Engineer: The target is a DUF493 domain-containing protein, with this sequence: MDLDKEKEFYDTLKERLEKTSTFPTTYLYKFIVPTEGTGVKEIESAFDDTNAIVINKLSKNGKFTSVSISLPLDSADAIIAYYKKVATVEGLISL

The starting minibinder is: QNSLPFQIVRERAKNGEVVHLILDLNDKPEGESTKDFIIRVLEKKRKEAKFALDYVIKVLKDL

Folding the sequences together gives this model.
């Protein structure tokens, strides 16, 4: 089931983060969305309650925008909460 | 950028199919960029598992 695989992904990610990080840590997200549409604004709005550093960069042909977001976070759960918050943005790739 | 020994790749297609990968960066040679490593791994998985990874590969190559 798709829901079971999504849960397994986040559970595995949490375990990996907890084994390889000490918290608090400065975490770097990298998201890629289509340049047209609302994706960039949706991602940035998900982090509006933070003092995150945000850097946008256009792809070579301008069709995609890379959104890099850096902020200190206190736990693997906090890291994953932001992945989940933006997970439904249309066309989003999380790296 | 992150100093983690792993790299995620996640994407949700409109049909509900998703790419959910966690790649081991110990498998990445020094000197290869993380982007190029991801592309290479996805191209291999596409050939082996016939995943519909075309979108993610196309996007990464345009970056």
């Amino acid at each position: 089931m798709d829901l079971d695989k999504e849960k397994e992904f986040y559970d595995t990610l949490k375990e990996r983060l907890e084994k390889t990080s000490t918290f608090p840590t400065t975490y770097l997200y990298k998201f890629i969305v289509p340049t047209e549409g609302t994706g960039v604004k949706e991602i940035e709005s998900a982090f509006d309650d933070t003092n995150a550093i945000v850097i946008n960069k256009l792809s070579k042909n301008g069709k995609f925008t890379s959104v890099s977001i850096s902020l200190p976070l206190d736990s693997a759960d906090a890291i994953i909460a932001y992945y989940k918050k933006v997970a439904t943005v249309e066309g989003l790739i999380s790296l | 950028q992150n100093s983690l020994p792993f790299q995620i790749v996640r994407e949700r297609a409109k049909n509900g199919e998703v790419v959910h990968l966690i790649l081991d960066l110990n498998d990445k040679p020094e000197g290869e960029s993380t982007k190029d490593f991801i592309i290479r791994v996805l191209e291999k998985k596409r050939k082996e598992a016939k995943f519909a990874l075309d979108y993610v590969i196309k996007v990464l190559k345009d970056l």

Analyst: All structures and binding effects here are model predictions, so experiments might show something different.

Engineer: Binder F6, in the first strand, rests against target L13, R16 and L17. Should F6E be considered a downgrade from the starting sequence?

Analyst: Yes, a predicted downgrade. The glutamate forms a salt bridge with target R16 but leaves both leucines, and binder N2 loses target Y27 and L28. A charge pair probably cannot replace a ring covering this hydrophobic patch.

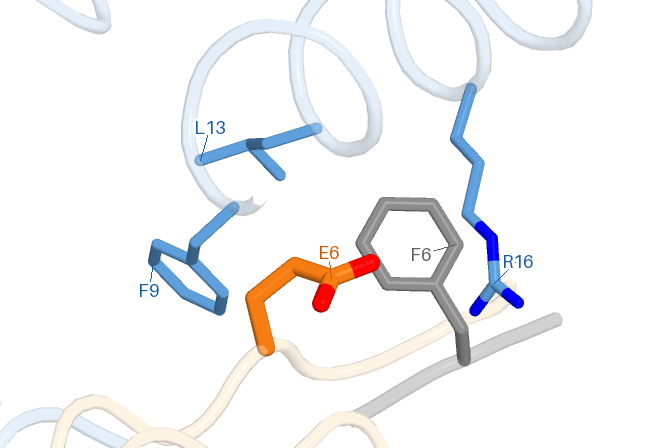
F6E beside target F9, L13 and R16, with the old binder overlaid on the new pose: old side chain gray, new orange, target residues blue. In every panel, a dashed line is a polar contact in that particular model; the text follows the consensus of the predictions, so the two can differ.

Engineer: Binder V59, in the second helix, touches target I32, F64 and I93. Is V59L an improvement or a regression?

Analyst: A regression in predicted binding. Leucine meets the same residues, while binder R12 trades its salt bridge to target E6 for contact with target M1. The local contacts don't explain the loss, though side-chain shape may matter.

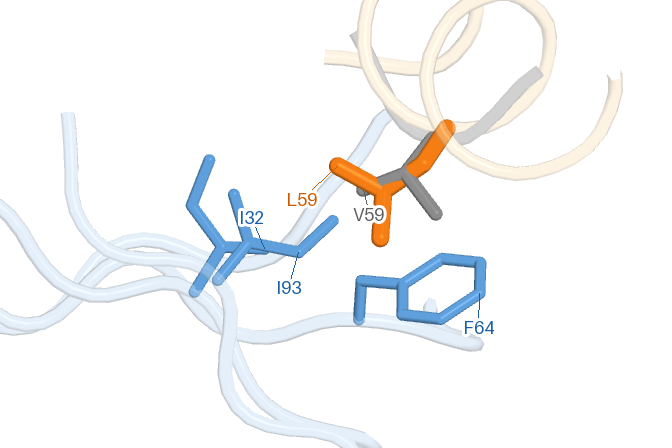
V59L with target I32, F64 and I93.

Engineer: Binder L53, in the same helix, has no lasting contact with the target. Would you expect L53A to destabilise the complex?

Analyst: No, the complex is predicted to be stabilised, and this candidate becomes the parent sequence. Alanine makes no lasting contact either, but binder Y55 now touches target G91 and hydrogen-bonds to its backbone. The effect may be indirect, with a smaller residue letting the helix settle differently.

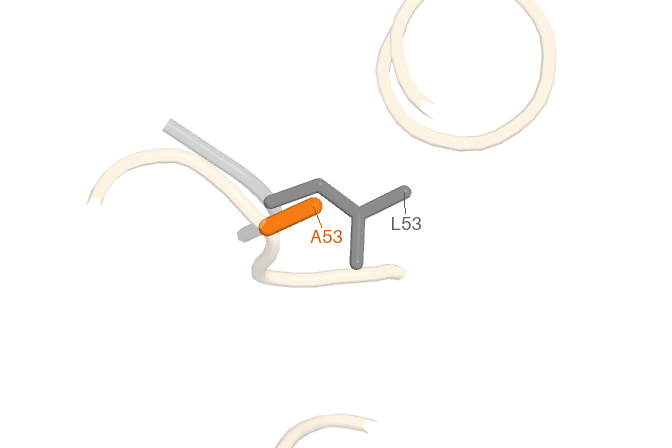
L53A, with no target residue near enough to draw.

Engineer: Back at binder F6, whose ring covers target L13, R16 and L17, does F6V help or hurt?

Analyst: It hurts predicted binding. Valine reaches only target R16, and binder Y55 loses its contacts with target G91. Being hydrophobic is apparently not enough when the side chain is too short to reach the leucines.

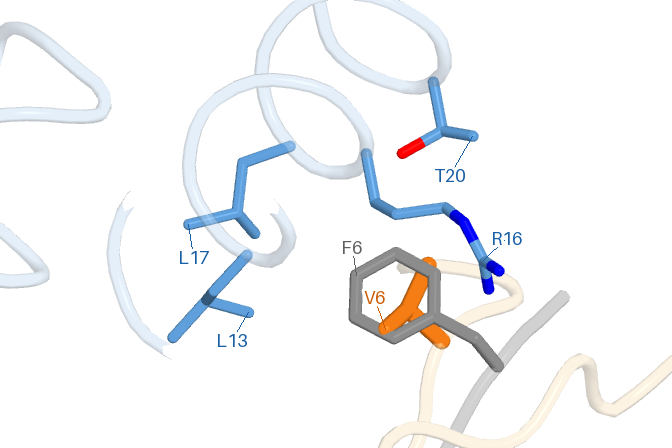
F6V with target L13, R16, L17 and T20.

Engineer: F6Q puts a longer, polar side chain in place of that same ring. Is it a gain or a loss, in your view?

Analyst: Seemingly a large loss, as modelled. Glutamine finds no stable partner, and along the strand binder I8, V9 and R10 lose contact with target S94, L95 and F9, respectively. This suggests the phenylalanine helps seat the whole strand.

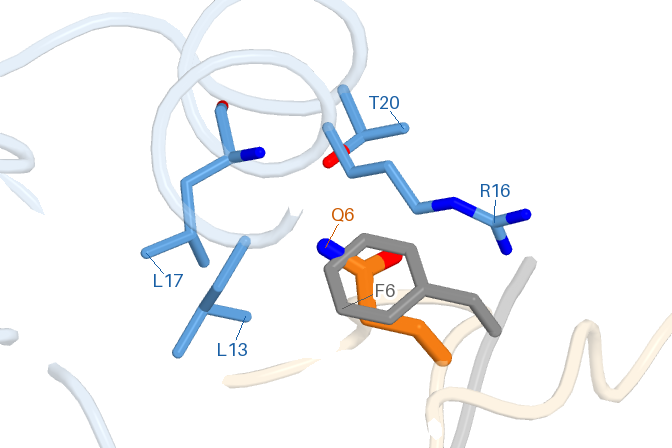
F6Q with target L13, R16, L17 and T20.

Engineer: On that strand, binder I8 nestles among target F9, Y83, S94 and L95. Would I8M compromise the binder's hold?

Analyst: Unlikely; the predicted hold stays about the same, and the edit is not kept. Methionine retains those contacts and adds target L13, while binder L60 loses target L95. A flexible hydrophobic chain seems to fit this pocket without offering an advantage.

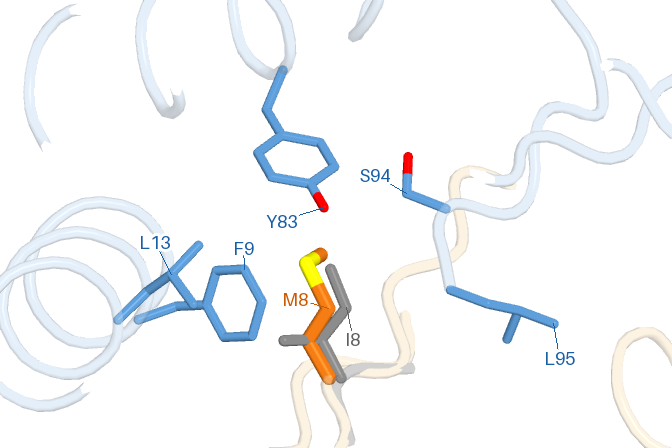
I8M among target F9, L13, Y83, S94 and L95.

Engineer: The binder's C-terminal L63 touches only target I32. Should L63F be considered a downgrade from the parent sequence?

Analyst: Yes, a computed downgrade. The ring keeps target I32 and spreads over S59, F64, T65 and S66, but binder L60 comes away from target L95. The added, mostly polar neighbours may offer an aromatic ring little in return.

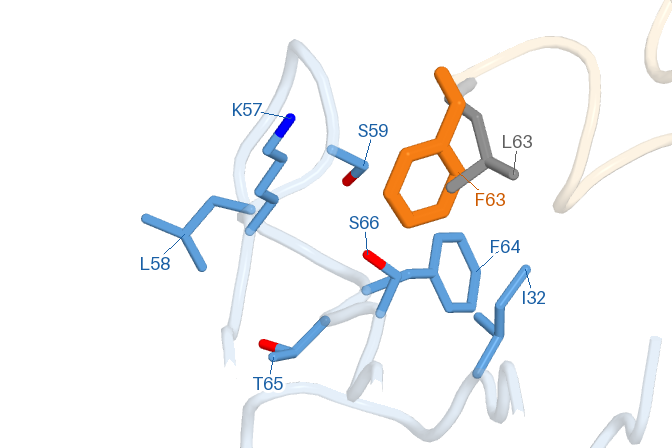
L63F with nearby target residues including I32, S59, F64, T65 and S66.

Engineer: Binder D62, ending the second helix, hydrogen-bonds to target S59, N61 and the K60 backbone, and leans on F64. Is D62L an improvement or a regression?

Analyst: Neither; it is predicted to perform on par, so aspartate stays. Leucine keeps the backbone bond to target K60 and touches N61 and F64, but gives up the other hydrogen bonds. Those may be worth little overall, since water competes for such partners.

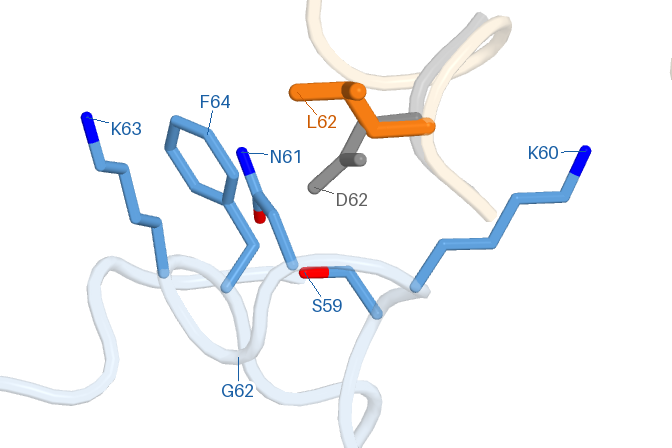
D62L beside the target stretch from S59 to F64.

Engineer: Binder H20, in the second strand, lies against target E6 and F9. Would you expect H20Y to destabilise the complex?

Analyst: No, the prediction is a more stable complex, and H20Y joins L53A in the parent sequence. Tyrosine keeps both contacts and reaches target K5, so its larger ring plausibly covers more of that helix. Binder R10 also moves its hydrogen bond from target Y10 to the backbone of target A87.

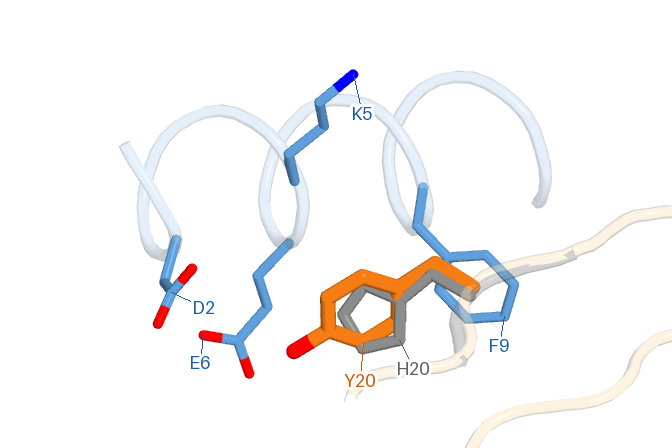
H20Y with target D2, K5, E6 and F9.

Engineer: In this new parent sequence, binder L63 still touches just target I32. Does L63F help or hurt here?

Analyst: Neither, by prediction, and leucine stays. The ring makes the same contacts as before, while binder Y55, L60 and D62 lose their packing against target G91, L95 and F64, respectively. In both backgrounds, extra contact at the terminus seems to come at a cost elsewhere.

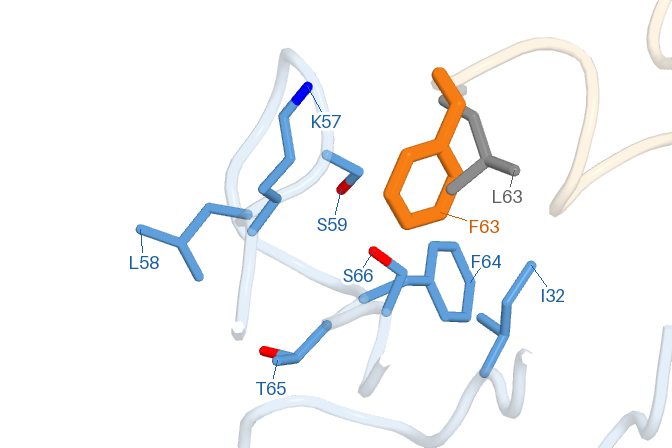
L63F in the H20Y background, near target I32, S59, F64, T65 and S66.

Engineer: Binder I8 now touches target F9, L13, Y83, S94 and L95. Is I8W a gain or a loss for binding?

Analyst: A large predicted loss. Tryptophan reaches target Y27 and hydrogen-bonds to Y83, but leaves S94. Binder F6 loses target L13, and the salt bridges from binder R10 and K14 to target E6 and E90 break. The bulky ring probably fits only by displacing its neighbours.

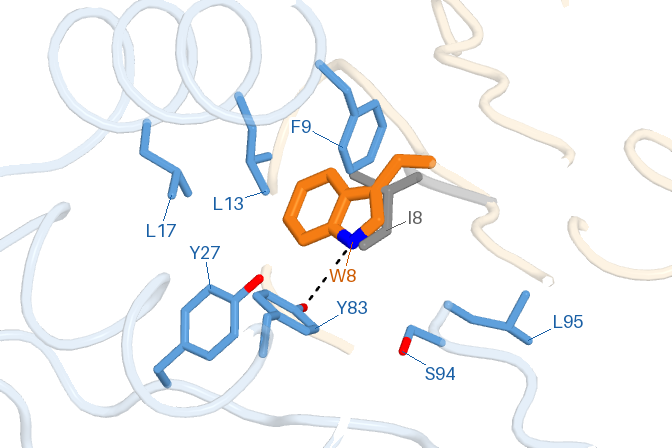
I8W among target F9, L13, L17, Y27, Y83, S94 and L95.

Engineer: Binder E11, in the first strand, sits against target I93. Would E11Y compromise the hold?

Analyst: Unlikely; the modelled hold tightens greatly, and the edit enters the parent sequence. Tyrosine touches target G91 as well as I93. Binder R10 returns from target A87 to target Y10, and binder Y55 loses its hydrogen bond to target G91. The benefit could come from the ring, or from removing a negative charge beside hydrophobic I93, on a target loop that also carries E90.

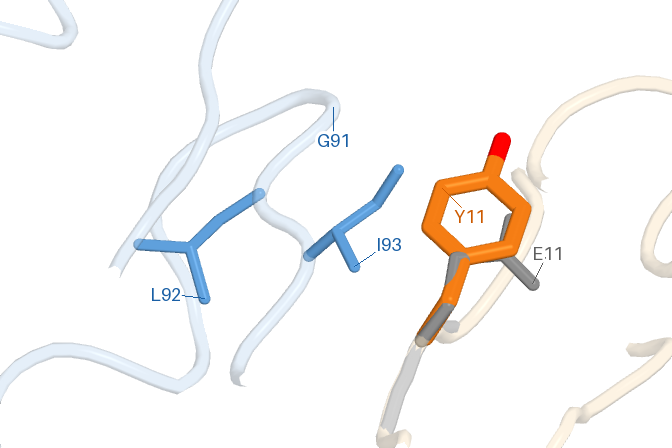
E11Y with target G91, L92 and I93.

Engineer: Binder I22, in the second strand, contacts target F9, T12 and L13. Should I22T be considered a downgrade?

Analyst: No, the prediction is essentially a lateral move, and it is not carried forward. Threonine touches target T12 and R16, while binder I8 gains target L13 and loses S94. That rearrangement may help the site tolerate a smaller, more polar residue.

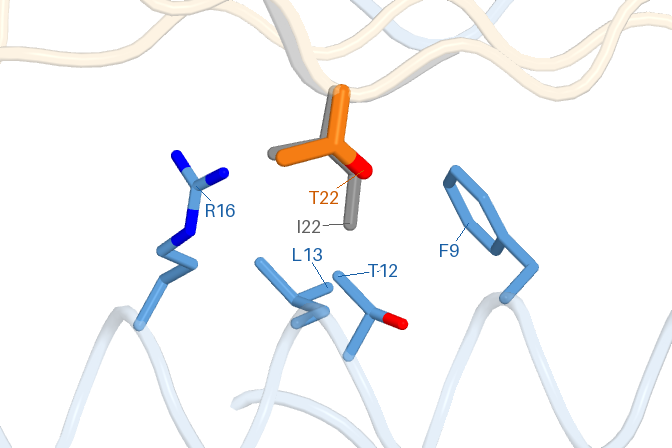
I22T with target F9, T12, L13 and R16.

Engineer: Binder V9, in the first strand, rests on target L95. Is V9L an improvement or a regression?

Analyst: A large regression in computed binding. Leucine only grazes target I93, S94 and L95. Binder I8 loses target S94, and binder R10 loses target F9 and its salt bridge to target E6. Valine's compact, beta-branched shape suits a strand, and the longer leucine may push this one out of position.

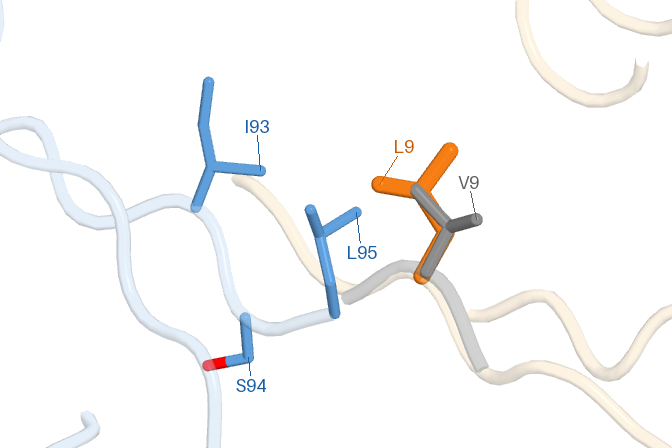
V9L with target I93, S94 and L95.

Engineer: Binder Y11 lies over target G91 and I93. Would you expect Y11S to destabilise the complex?

Analyst: No, predicted stability stays about the same, and tyrosine is retained. Serine merely brushes target L92 and I93, while binder Y55 regains its packing and hydrogen bond with target G91. Since serine does about as well, the earlier gain probably owes more to removing glutamate than to adding a ring, although binder Y55 may be compensating.

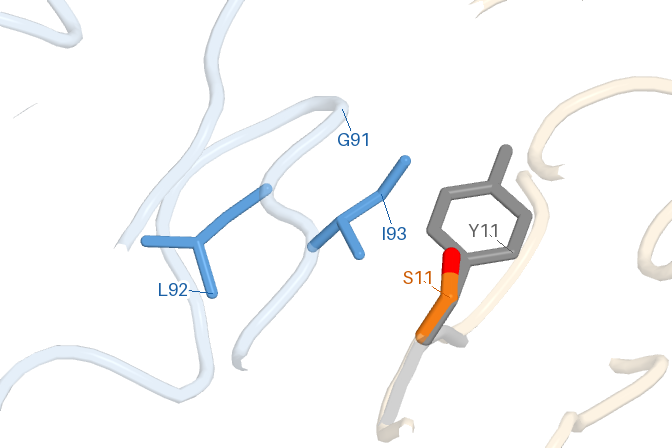
Y11S with target G91, L92 and I93.

Engineer: Binder V59 still meets target I32, F64 and I93. Does V59I help or hurt?

Analyst: It hurts predicted binding badly. Isoleucine keeps target F64 and I93 but loses I32. Over on the strand, binder I8 loses target S94, and binder R10 loses target E6 and F9. With leucine also disfavoured, this spot appears sized for valine, and extra bulk may shift the whole binder.

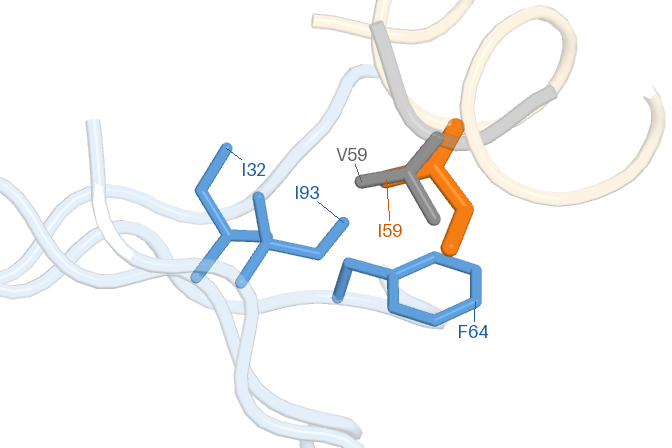
V59I with target I32, F64 and I93.

Engineer: Binder R10 has a salt bridge to target E6, touches target F9, hydrogen-bonds to target Y10 and pairs backbones with target S94. Is R10V a gain or a loss?

Analyst: Seemingly neither; the prediction is a wash, so arginine stays. Valine touches target F9 and S94 and preserves the backbone bond, though binder I8 loses target S94. The backbone pairing and packing may matter more than arginine's polar contacts.

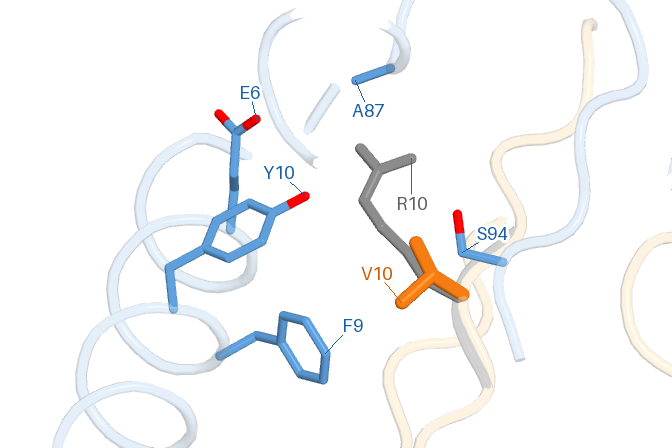
R10V with target E6, F9, Y10, A87 and S94.

Engineer: Binder K61, in the second helix, hydrogen-bonds through its backbone to target K60. Would K61R compromise the hold?

Analyst: Unlikely; the hold is expected to stay about the same, and the parent sequence is unchanged. Arginine makes only glancing contact with target K60. The charge is conserved, and this side chain probably contributes little to the interface.

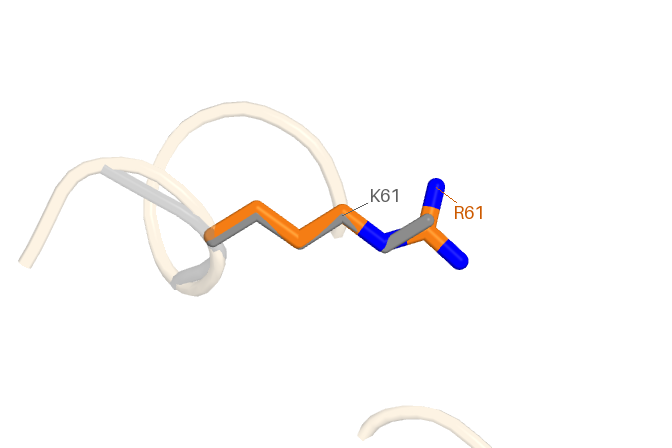
K61R, with no target residue near enough to draw.

Engineer: Returning to binder R10 and its contacts with target E6, F9, Y10 and S94, should R10K be considered a downgrade?

Analyst: No, a lateral move in the predictions, and it is not adopted. Lysine reproduces the salt bridge to target E6, the contact with F9 and the hydrogen bonds to Y10 and S94. Like valine, it keeps the backbone pairing, which may explain why both are tolerated.

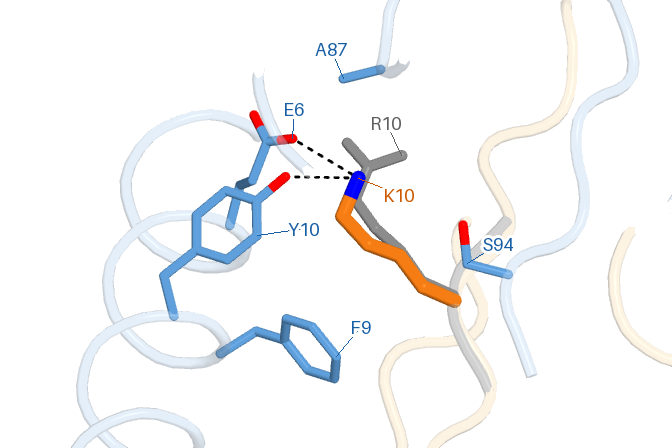
R10K with target E6, F9, Y10, A87 and S94.

Engineer: Which candidate is best overall?

Analyst: E11Y+H20Y+L53A, which is predicted to bind far better than the start and has a confidently modelled interface. Its sequence is: QNSLPFQIVRYRAKNGEVVYLILDLNDKPEGESTKDFIIRVLEKKRKEAKFAADYVIKVLKDL

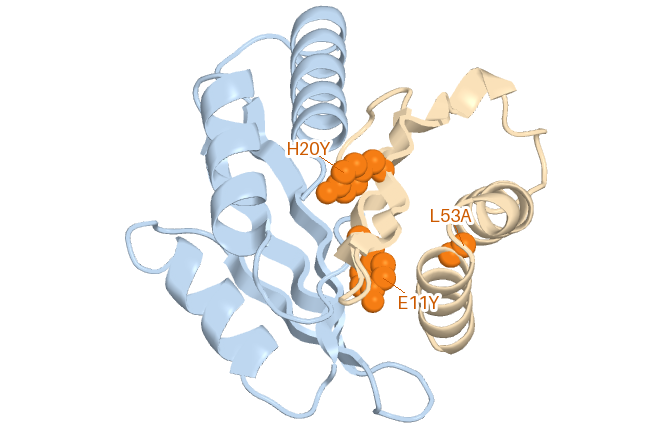
The whole final complex, target pale blue and binder pale orange, with the side chains from E11Y, H20Y and L53A as orange spheres.

Engineer: What does this target want from a binder?

Analyst: The predictions favour closely fitted hydrophobic side chains on a strand and a helix. On the strand, that means an aromatic binder F6 over target L13, R16 and L17, isoleucine or methionine at binder position 8 among target F9, Y83 and L95, and a compact binder V9 against target L95. On the helix, it means binder V59 between target I32, F64 and I93.

Around that core, they favour tyrosine at binder position 20, uncharged tyrosine or serine at 11, and alanine over leucine at 53. Binder position 10 accepts valine or lysine, both keeping the backbone bond to target S94, and binder positions 22, 61 and 62 tolerate the edits tried.

The changes to avoid in the binder are small or polar residues at 6, tryptophan at 8, glutamate at 11, and even slightly larger side chains at 9 or 59. Phenylalanine at 63 brings no predicted benefit, so new contacts should be weighed against what the rest of the interface gives up.